Designing a minibinder against an Okeania ADP-ribosyltransferase domain

The chemical problem at this site was to cover exposed aromatic and methionine side chains while accommodating the charged and polar groups scattered among them, on a surface made of helices, strands and loops. The target was an ADP-ribosyltransferase domain-containing protein from Okeania, possibly just one domain of it, and the binder had 64 residues.

Target sequence: MNFMNNVVLCENNKLVAQVAKLSGMSSIEAAKSLSALERFTTSDFRKIRRADKEGKNEGNVKILNNFMHKMPAYDGDIYRGMSFSEKSIKSFIKQLKPHGDYTLDSVTSFTCDPKIAETYSGHCYQVVIRVKHNHSGVSISDFSAMYSESEVLVPKGTKYEVTNVPKEVKLGKVNYVDLEEISIEGNNFEHN

Starting binder: MKRKYTQEEVAEIIKKYKPKDPEKPFSDEEIKKVFAELAKLGITPEHQKALFEKFEENSKERLE

Co-folded model of the target and the binder:
Amino acid sequence: MNFMNNVVLCENNKLVAQVAKLSGMSSIEAAKSLSALERFTTSDFRKIRRADKEGKNEGNVKILNNFMHKMPAYDGDIYRGMSFSEKSIKSFIKQLKPHGDYTLDSVTSFTCDPKIAETYSGHCYQVVIRVKHNHSGVSISDFSAMYSESEVLVPKGTKYEVTNVPKEVKLGKVNYVDLEEISIEGNNFEHN
Amino acid sequence: MKRKYTQEEVAEIIKKYKPKDPEKPFSDEEIKKVFAELAKLGITPEHQKALFEKFEENSKERLE
Repeated sequence: MNFMNNVVLCENNKLVAQVAKLSGMSSIEAAKSLSALERFTTSDFRKIRRADKEGKNEGNVKILNNFMHKMPAYDGDIYRGMSFSEKSIKSFIKQLKPHGDYTLDSVTSFTCDPKIAETYSGHCYQVVIRVKHNHSGVSISDFSAMYSESEVLVPKGTKYEVTNVPKEVKLGKVNYVDLEEISIEGNNFEHN
Repeated sequence: MKRKYTQEEVAEIIKKYKPKDPEKPFSDEEIKKVFAELAKLGITPEHQKALFEKFEENSKERLE
């Protein structure tokens, strides 16, 4: 058993109970959820996101989706920093229509700390996405001892209204894109 | 239990060595410096690679 598996097992006694309490899932399901989170946050980030995007709802993708739908949503605004070339930022902004829909095509990492999002936006053609009225994003900061302290995971299929896009892209400062989550009765519903 | 580090600490280390030109990839020397600083936080070589790749993926994701 490698170090990460041992750390997950040792800390999972407390974390398993916390996840089970917050979500209503069994201890076995909670332990599997924490294992999927550890894999997502360390080694399998790209693999899980690609499989999720391809619609392969199995294994850790299925476990992670169930986790996100059963846990309480993070109560607060969330942010995501992105870095673009001049060509790619123009293409990105062109795709965003005021009052248009934007839907996540895979599980997506946001942060609850706008300073972290600004850091992720890099140096040139910086974008920070700001999301108001988060209903679907789940904070994982309490469940990881590694680097997910401010991270909020949002499931595939979450829909947003585009409420602001910049008229002109600016070099050397952050360009803001504002989204508001489209709520269906205030909570994502789940069966299973 | 490992020594804790924050997502901000990792992200700031990686950003410090990120090329200002977004079209330019990190050089081998820049990556080596990132990994050396992450190692000072007690992060294993395998996790150093994972954290670096997560930063790259998170910072460059696009709407499709």

All structures and binding outcomes here came from computer prediction, and none was measured. The starting binder could not be placed confidently on the target. Each mutant was made from the running best and compared with it. Edits always refer to the binder, and target residues are marked as such.

1. E61P changed a loop glutamate near the binder's C-terminus, which had no assignable contacts in the unplaced starting design. The edit was predicted to be advantageous, and the mutant became the running best. P61 packed against target F84. Proline offers a small nonpolar ring and restricts the backbone, so it may have both suited the aromatic neighbor and steadied the tail.

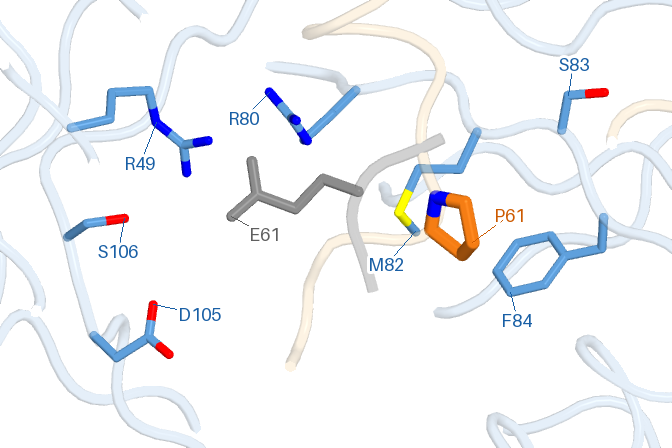
E61P near target M82, S83 and F84, with the old side chain in gray, the new one in orange and target residues in blue. Each close-up shows one of several predicted models, with close polar atoms joined by dashes; the discussion ignores those that don't recur across predictions.

2. A50I/E57A altered helix 3, where A50 touched target T42, and E57 lay against target F45 while forming salt bridges with target R46 and R49. The pair was predicted to be advantageous and was carried forward. I50 still met T42, and A57 packed on F45 and R46. Binder Q7 gained a backbone hydrogen bond to target E149, while binder P22 lost touch with target S83. Better nonpolar packing may have outweighed the lost salt bridges, but neither edit was tested alone.

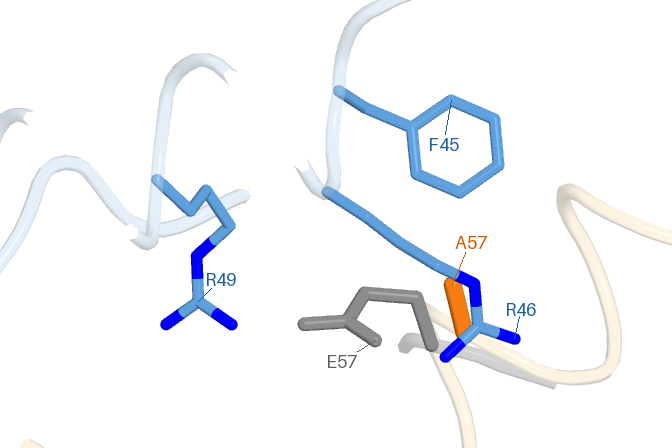
E57A beside target F45, R46 and R49.

3. P22F replaced a loop proline that rested on target F84, S85 and C124. The prediction was severely damaging, so the running best stayed. The mutant had no reliable binding pose. Phenylalanine was probably too large for this spot, or the loop needed proline's rigidity.

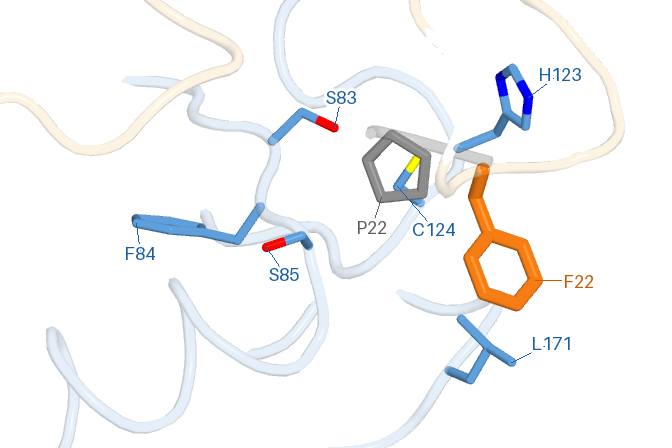
P22F among target S83, F84, S85, H123 and C124.

4. E8I removed a helix 1 glutamate that formed a salt bridge with target K115 but also sat close to the negative charge of target D113. This edit was predicted to be advantageous and joined the running best. I8 packed on target K115 and I116. It likely relieved the repulsion while giving the isoleucine and the hydrocarbon stem of the lysine a nonpolar partner.

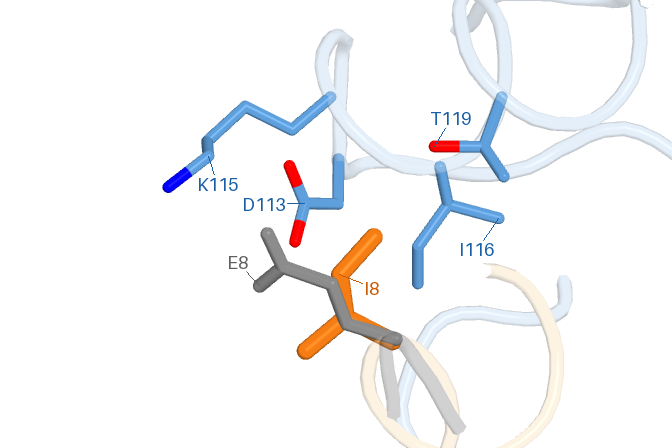
E8I next to target D113, K115, I116 and T119.

5. L51Q/N58Q/E64D combined two helix 3 edits with one at the last residue. L51 had packed on target M146, N58 had touched target Y120 and made a backbone hydrogen bond to target R80, and E64 had only grazed target R50. Together the edits were predicted to be highly damaging and were dropped. The model could no longer place the binder, and this mutant alone could not show which edit was responsible.

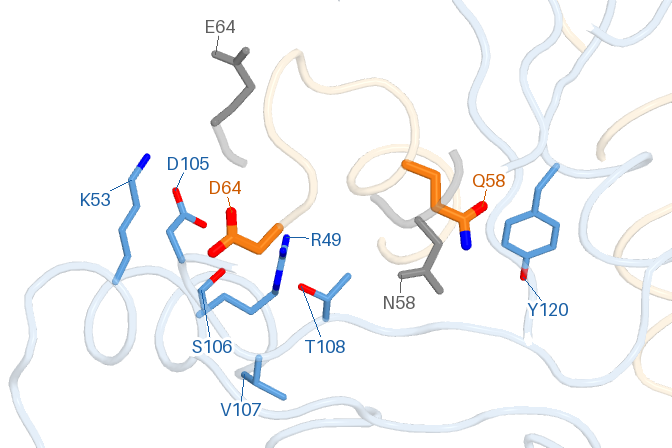
N58Q and E64D laid onto the earlier design's pose, with target residues including R49, K53 and Y120.

6. L51Q was then made alone, replacing the leucine that lay on target M146. It was predicted to be damaging, though less so than the triple mutant, and was not kept. Q51 only brushed target M146 and Y147, and binder Q7 lost a hydrogen bond to the backbone of target S150. A polar amide was probably a poorer partner for methionine than leucine had been.

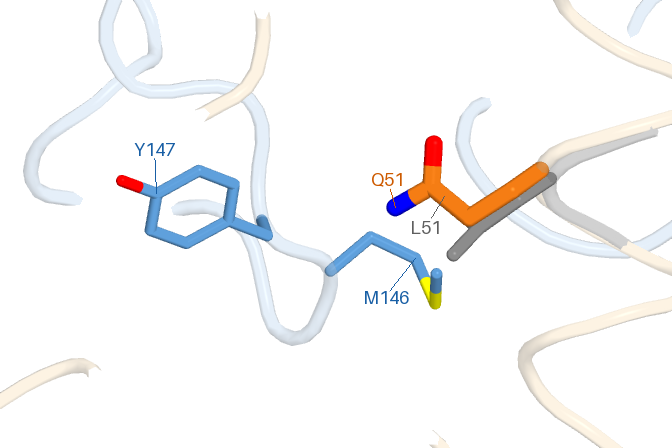
L51Q beside target M146 and Y147.

7. N58Q/E64D covered the other two positions, the asparagine contacting target R80 and Y120 and the glutamate at the edge of target R50. The pair was predicted to be tolerated, with no clear gain, and the running best stood. Q58 kept the asparagine's contacts, reached target F45 and S109, and hydrogen-bonded to target E151. D64 had no consistent partner, and binder K54 gained a hydrogen bond to the backbone of target Y147. The extra contacts brought no evident benefit, and the severe loss in mutant 5 apparently arose from combining these edits with L51Q.

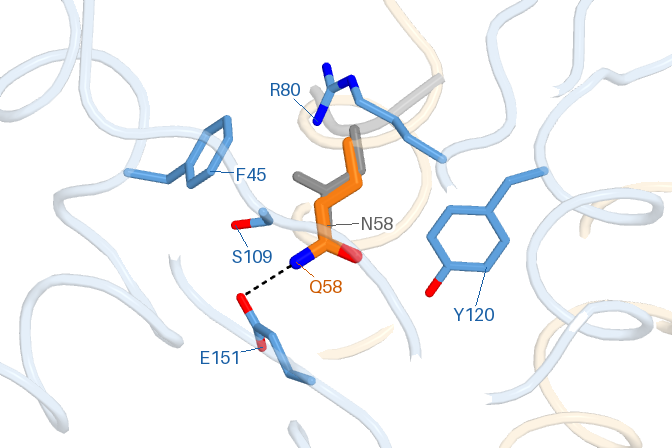
N58Q with target F45, R80, S109, Y120 and E151.

8. E12N/P19L/F55P/L63M spanned the binder. E12 and P19 had made marginal contact with target T119 and H123, respectively, F55 had packed on target Y120, and L63 had lain on target R49 and R50. The set was predicted to be strongly damaging and was discarded. No dependable pose remained. F55P was a plausible cause, since it removed an aromatic contact and put proline within helix 3, but it was not isolated.

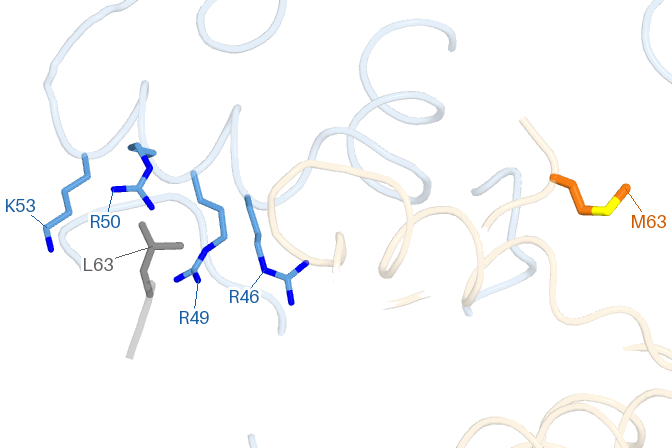
L63M laid onto the earlier design's pose, near target R46, R49, R50 and K53.

9. A11L/K18M/L51Q/N58Q paired two new edits with two seen before. A11, in helix 1, touched target T119 and Y120. K18, in a loop, lay on target G122 and H123, with a backbone hydrogen bond to the latter. L51 still met target M146, and N58 met target R80 and Y120. The combination was predicted to be advantageous and became the running best. L11 covered T119 and Y120, M18 packed on H123, and Q51 again made only light contact. Q58 packed on target F45 and Y120 and added a hydrogen bond to Y120. Binder S59 gained a hydrogen bond to the Y120 backbone and binder P61 reached target M82, while the tail lost contacts with target R80 and R49. Given mutants 6 and 7, the nonpolar edits at 11 and 18 were the likelier source of the gain, though neither was tried separately.

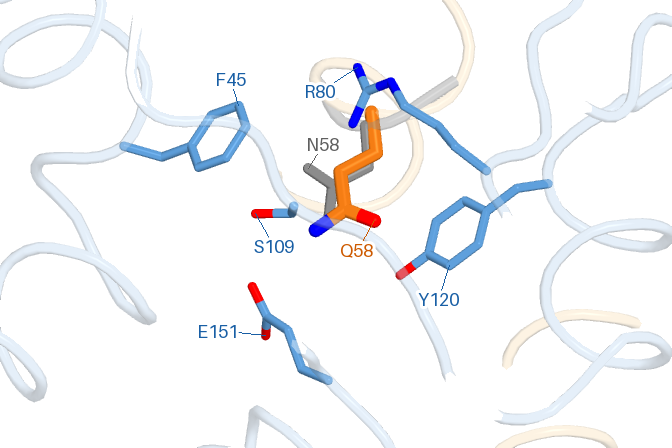
N58Q in this mutant, surrounded by target F45, R80, S109, Y120 and E151.

10. L11E/K20I replaced the leucine on target T119 and Y120 and a loop lysine that skimmed target C124. Prediction marked the pair as very damaging, and it was rejected. The binder lost its defined placement. Burying a carboxylate against the tyrosine would be costly, which pointed to L11E, although K20I could have contributed.

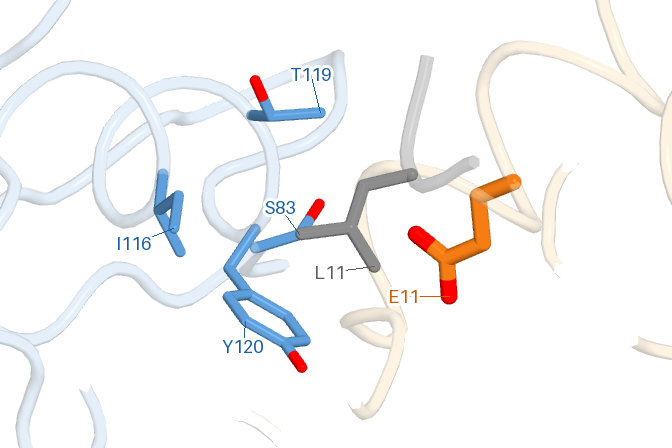
L11E laid onto the earlier design's pose, near target I116, T119 and Y120.

11. E64R reversed the side-chain charge of the final residue, which was then in slight contact with target K53. The edit was predicted to be severely damaging and was not adopted. No confident complex formed. Repulsion from nearby basic residues was possible and would fit the tolerance of aspartate in mutant 7, but so faint a contact did not explain so large an effect.

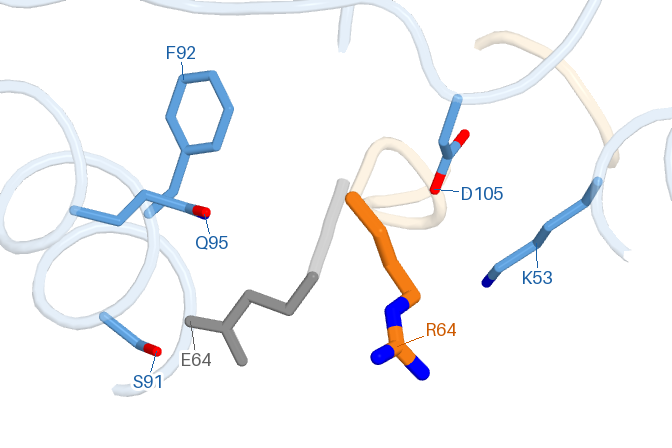
E64R with target residues including K53, Q95 and D105.

12. K54S/Q58R/P61M changed three interface residues. K54 had hydrogen-bonded to the backbone of target Y147 and formed a salt bridge with target E151, Q58 had contacted target F45, R80 and Y120, and P61 had rested on target M82. A strongly damaging effect was predicted, leaving the running best unchanged. S54 made only glancing contacts. R58 took over the E151 salt bridge but lacked glutamine's hydrogen bonds, and M61 lay on target F45 and R49. Binder S59 also lost its bond to the Y120 backbone. The replacement salt bridge apparently could not make up for the disrupted network, though blame could not be divided among the edits.

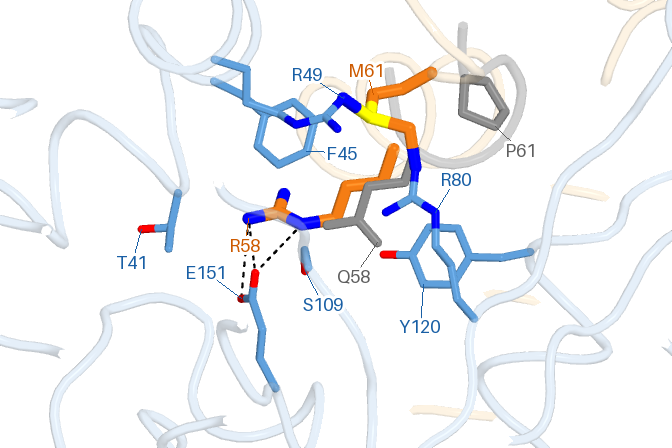
Q58R and P61M with target residues including F45, R49, R80, Y120 and E151.

13. D21E/F55L lengthened a loop aspartate that scarcely reached target S85 and replaced the phenylalanine on target Y120. This mutant too was set against the running best, where it was predicted to be highly damaging, and it was dropped. Its position on the target became uncertain. Loss of the aromatic ring seemed the likelier cause, but D21E could not be excluded.

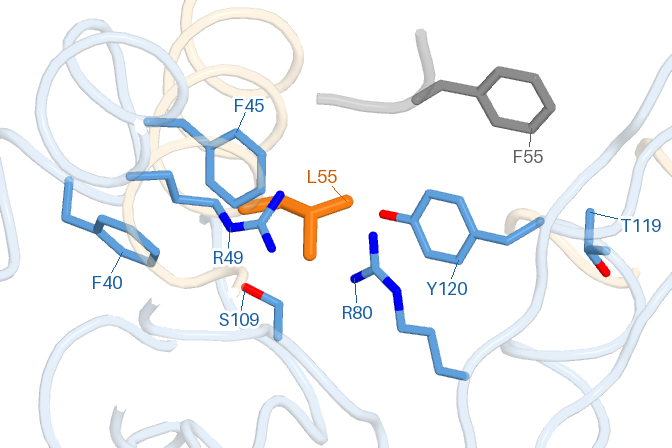
F55L laid onto the earlier design's pose, with target residues including F45, T119 and Y120.

14. F55V changed only the phenylalanine packed on target Y120. Alone, it was predicted to be severely damaging and was not retained. V55 still touched Y120, but binder E12, S59 and P61 lost their contacts with target T119, the Y120 backbone and M82, respectively. Valine is smaller and less suited to a helix. Together with the proline and leucine mutants, this suggested that the large ring helped seat the surrounding interface.

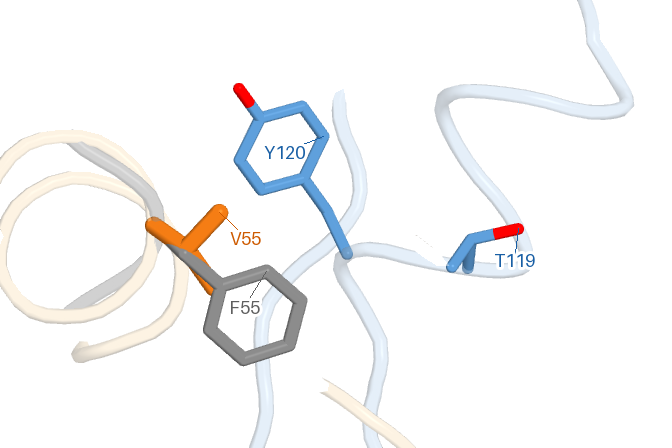
F55V beside target T119 and Y120.

15. I14L/E23D/K60L edited a helix 1 isoleucine with no lasting target contact, a loop glutamate lying on target S85, and a tail lysine that grazed target S83. The three were predicted to be advantageous and were kept. D23 hydrogen-bonded to target S85 and S88, while L14 and L60 added no contacts. Binder E56 gained a salt bridge with target R46, and binder Q7 lost contacts with target I116 and E149. The shorter acid may have fitted the two serine hydroxyls better, although its effect was not isolated.

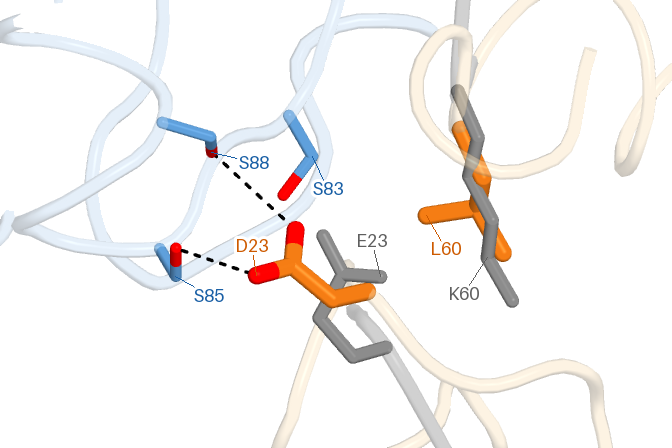
E23D and K60L near target S83, S85 and S88.

Mutant 15 was the best design overall, with a confidently modelled interface and far better predicted binding than the start. It carried E8I/A11L/I14L/K18M/E23D/A50I/L51Q/E57A/N58Q/K60L/E61P.

Final binder: MKRKYTQIEVLEILKKYMPKDPDKPFSDEEIKKVFAELAKLGITPEHQKIQFEKFEAQSLPRLE

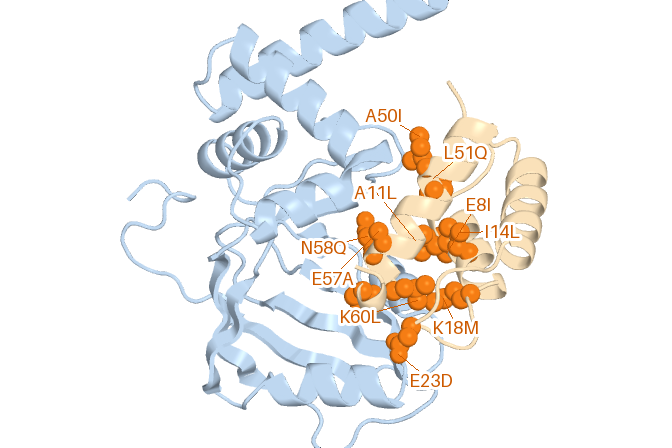
The whole final complex, with the target in pale blue, the binder in pale orange and side chains that differ from the start as orange spheres.

The predictions favored a binder that surrounded target Y120 with phenylalanine at 55, a nonpolar residue such as leucine at 11, and hydrogen bonds from Q58 and S59. They also favored isoleucine at 8 against target K115 and I116, and prolines at 22 and 61 around target F84. Methionine at 18, isoleucine at 50 and alanine at 57 had support only in combination. Leucine was preferred at 51 in the direct comparison, although the final design carried glutamine. The best design's polar anchors included K54 with target Y147 and E151, D23 with target S85 and S88, R3 with target E149, and E56 with target R46. The predictions argued against a smaller residue at 55, a bulky ring at 22, an acid at 8 and probably at 11, arginine at 64, and replacing K54, Q58 and P61 together.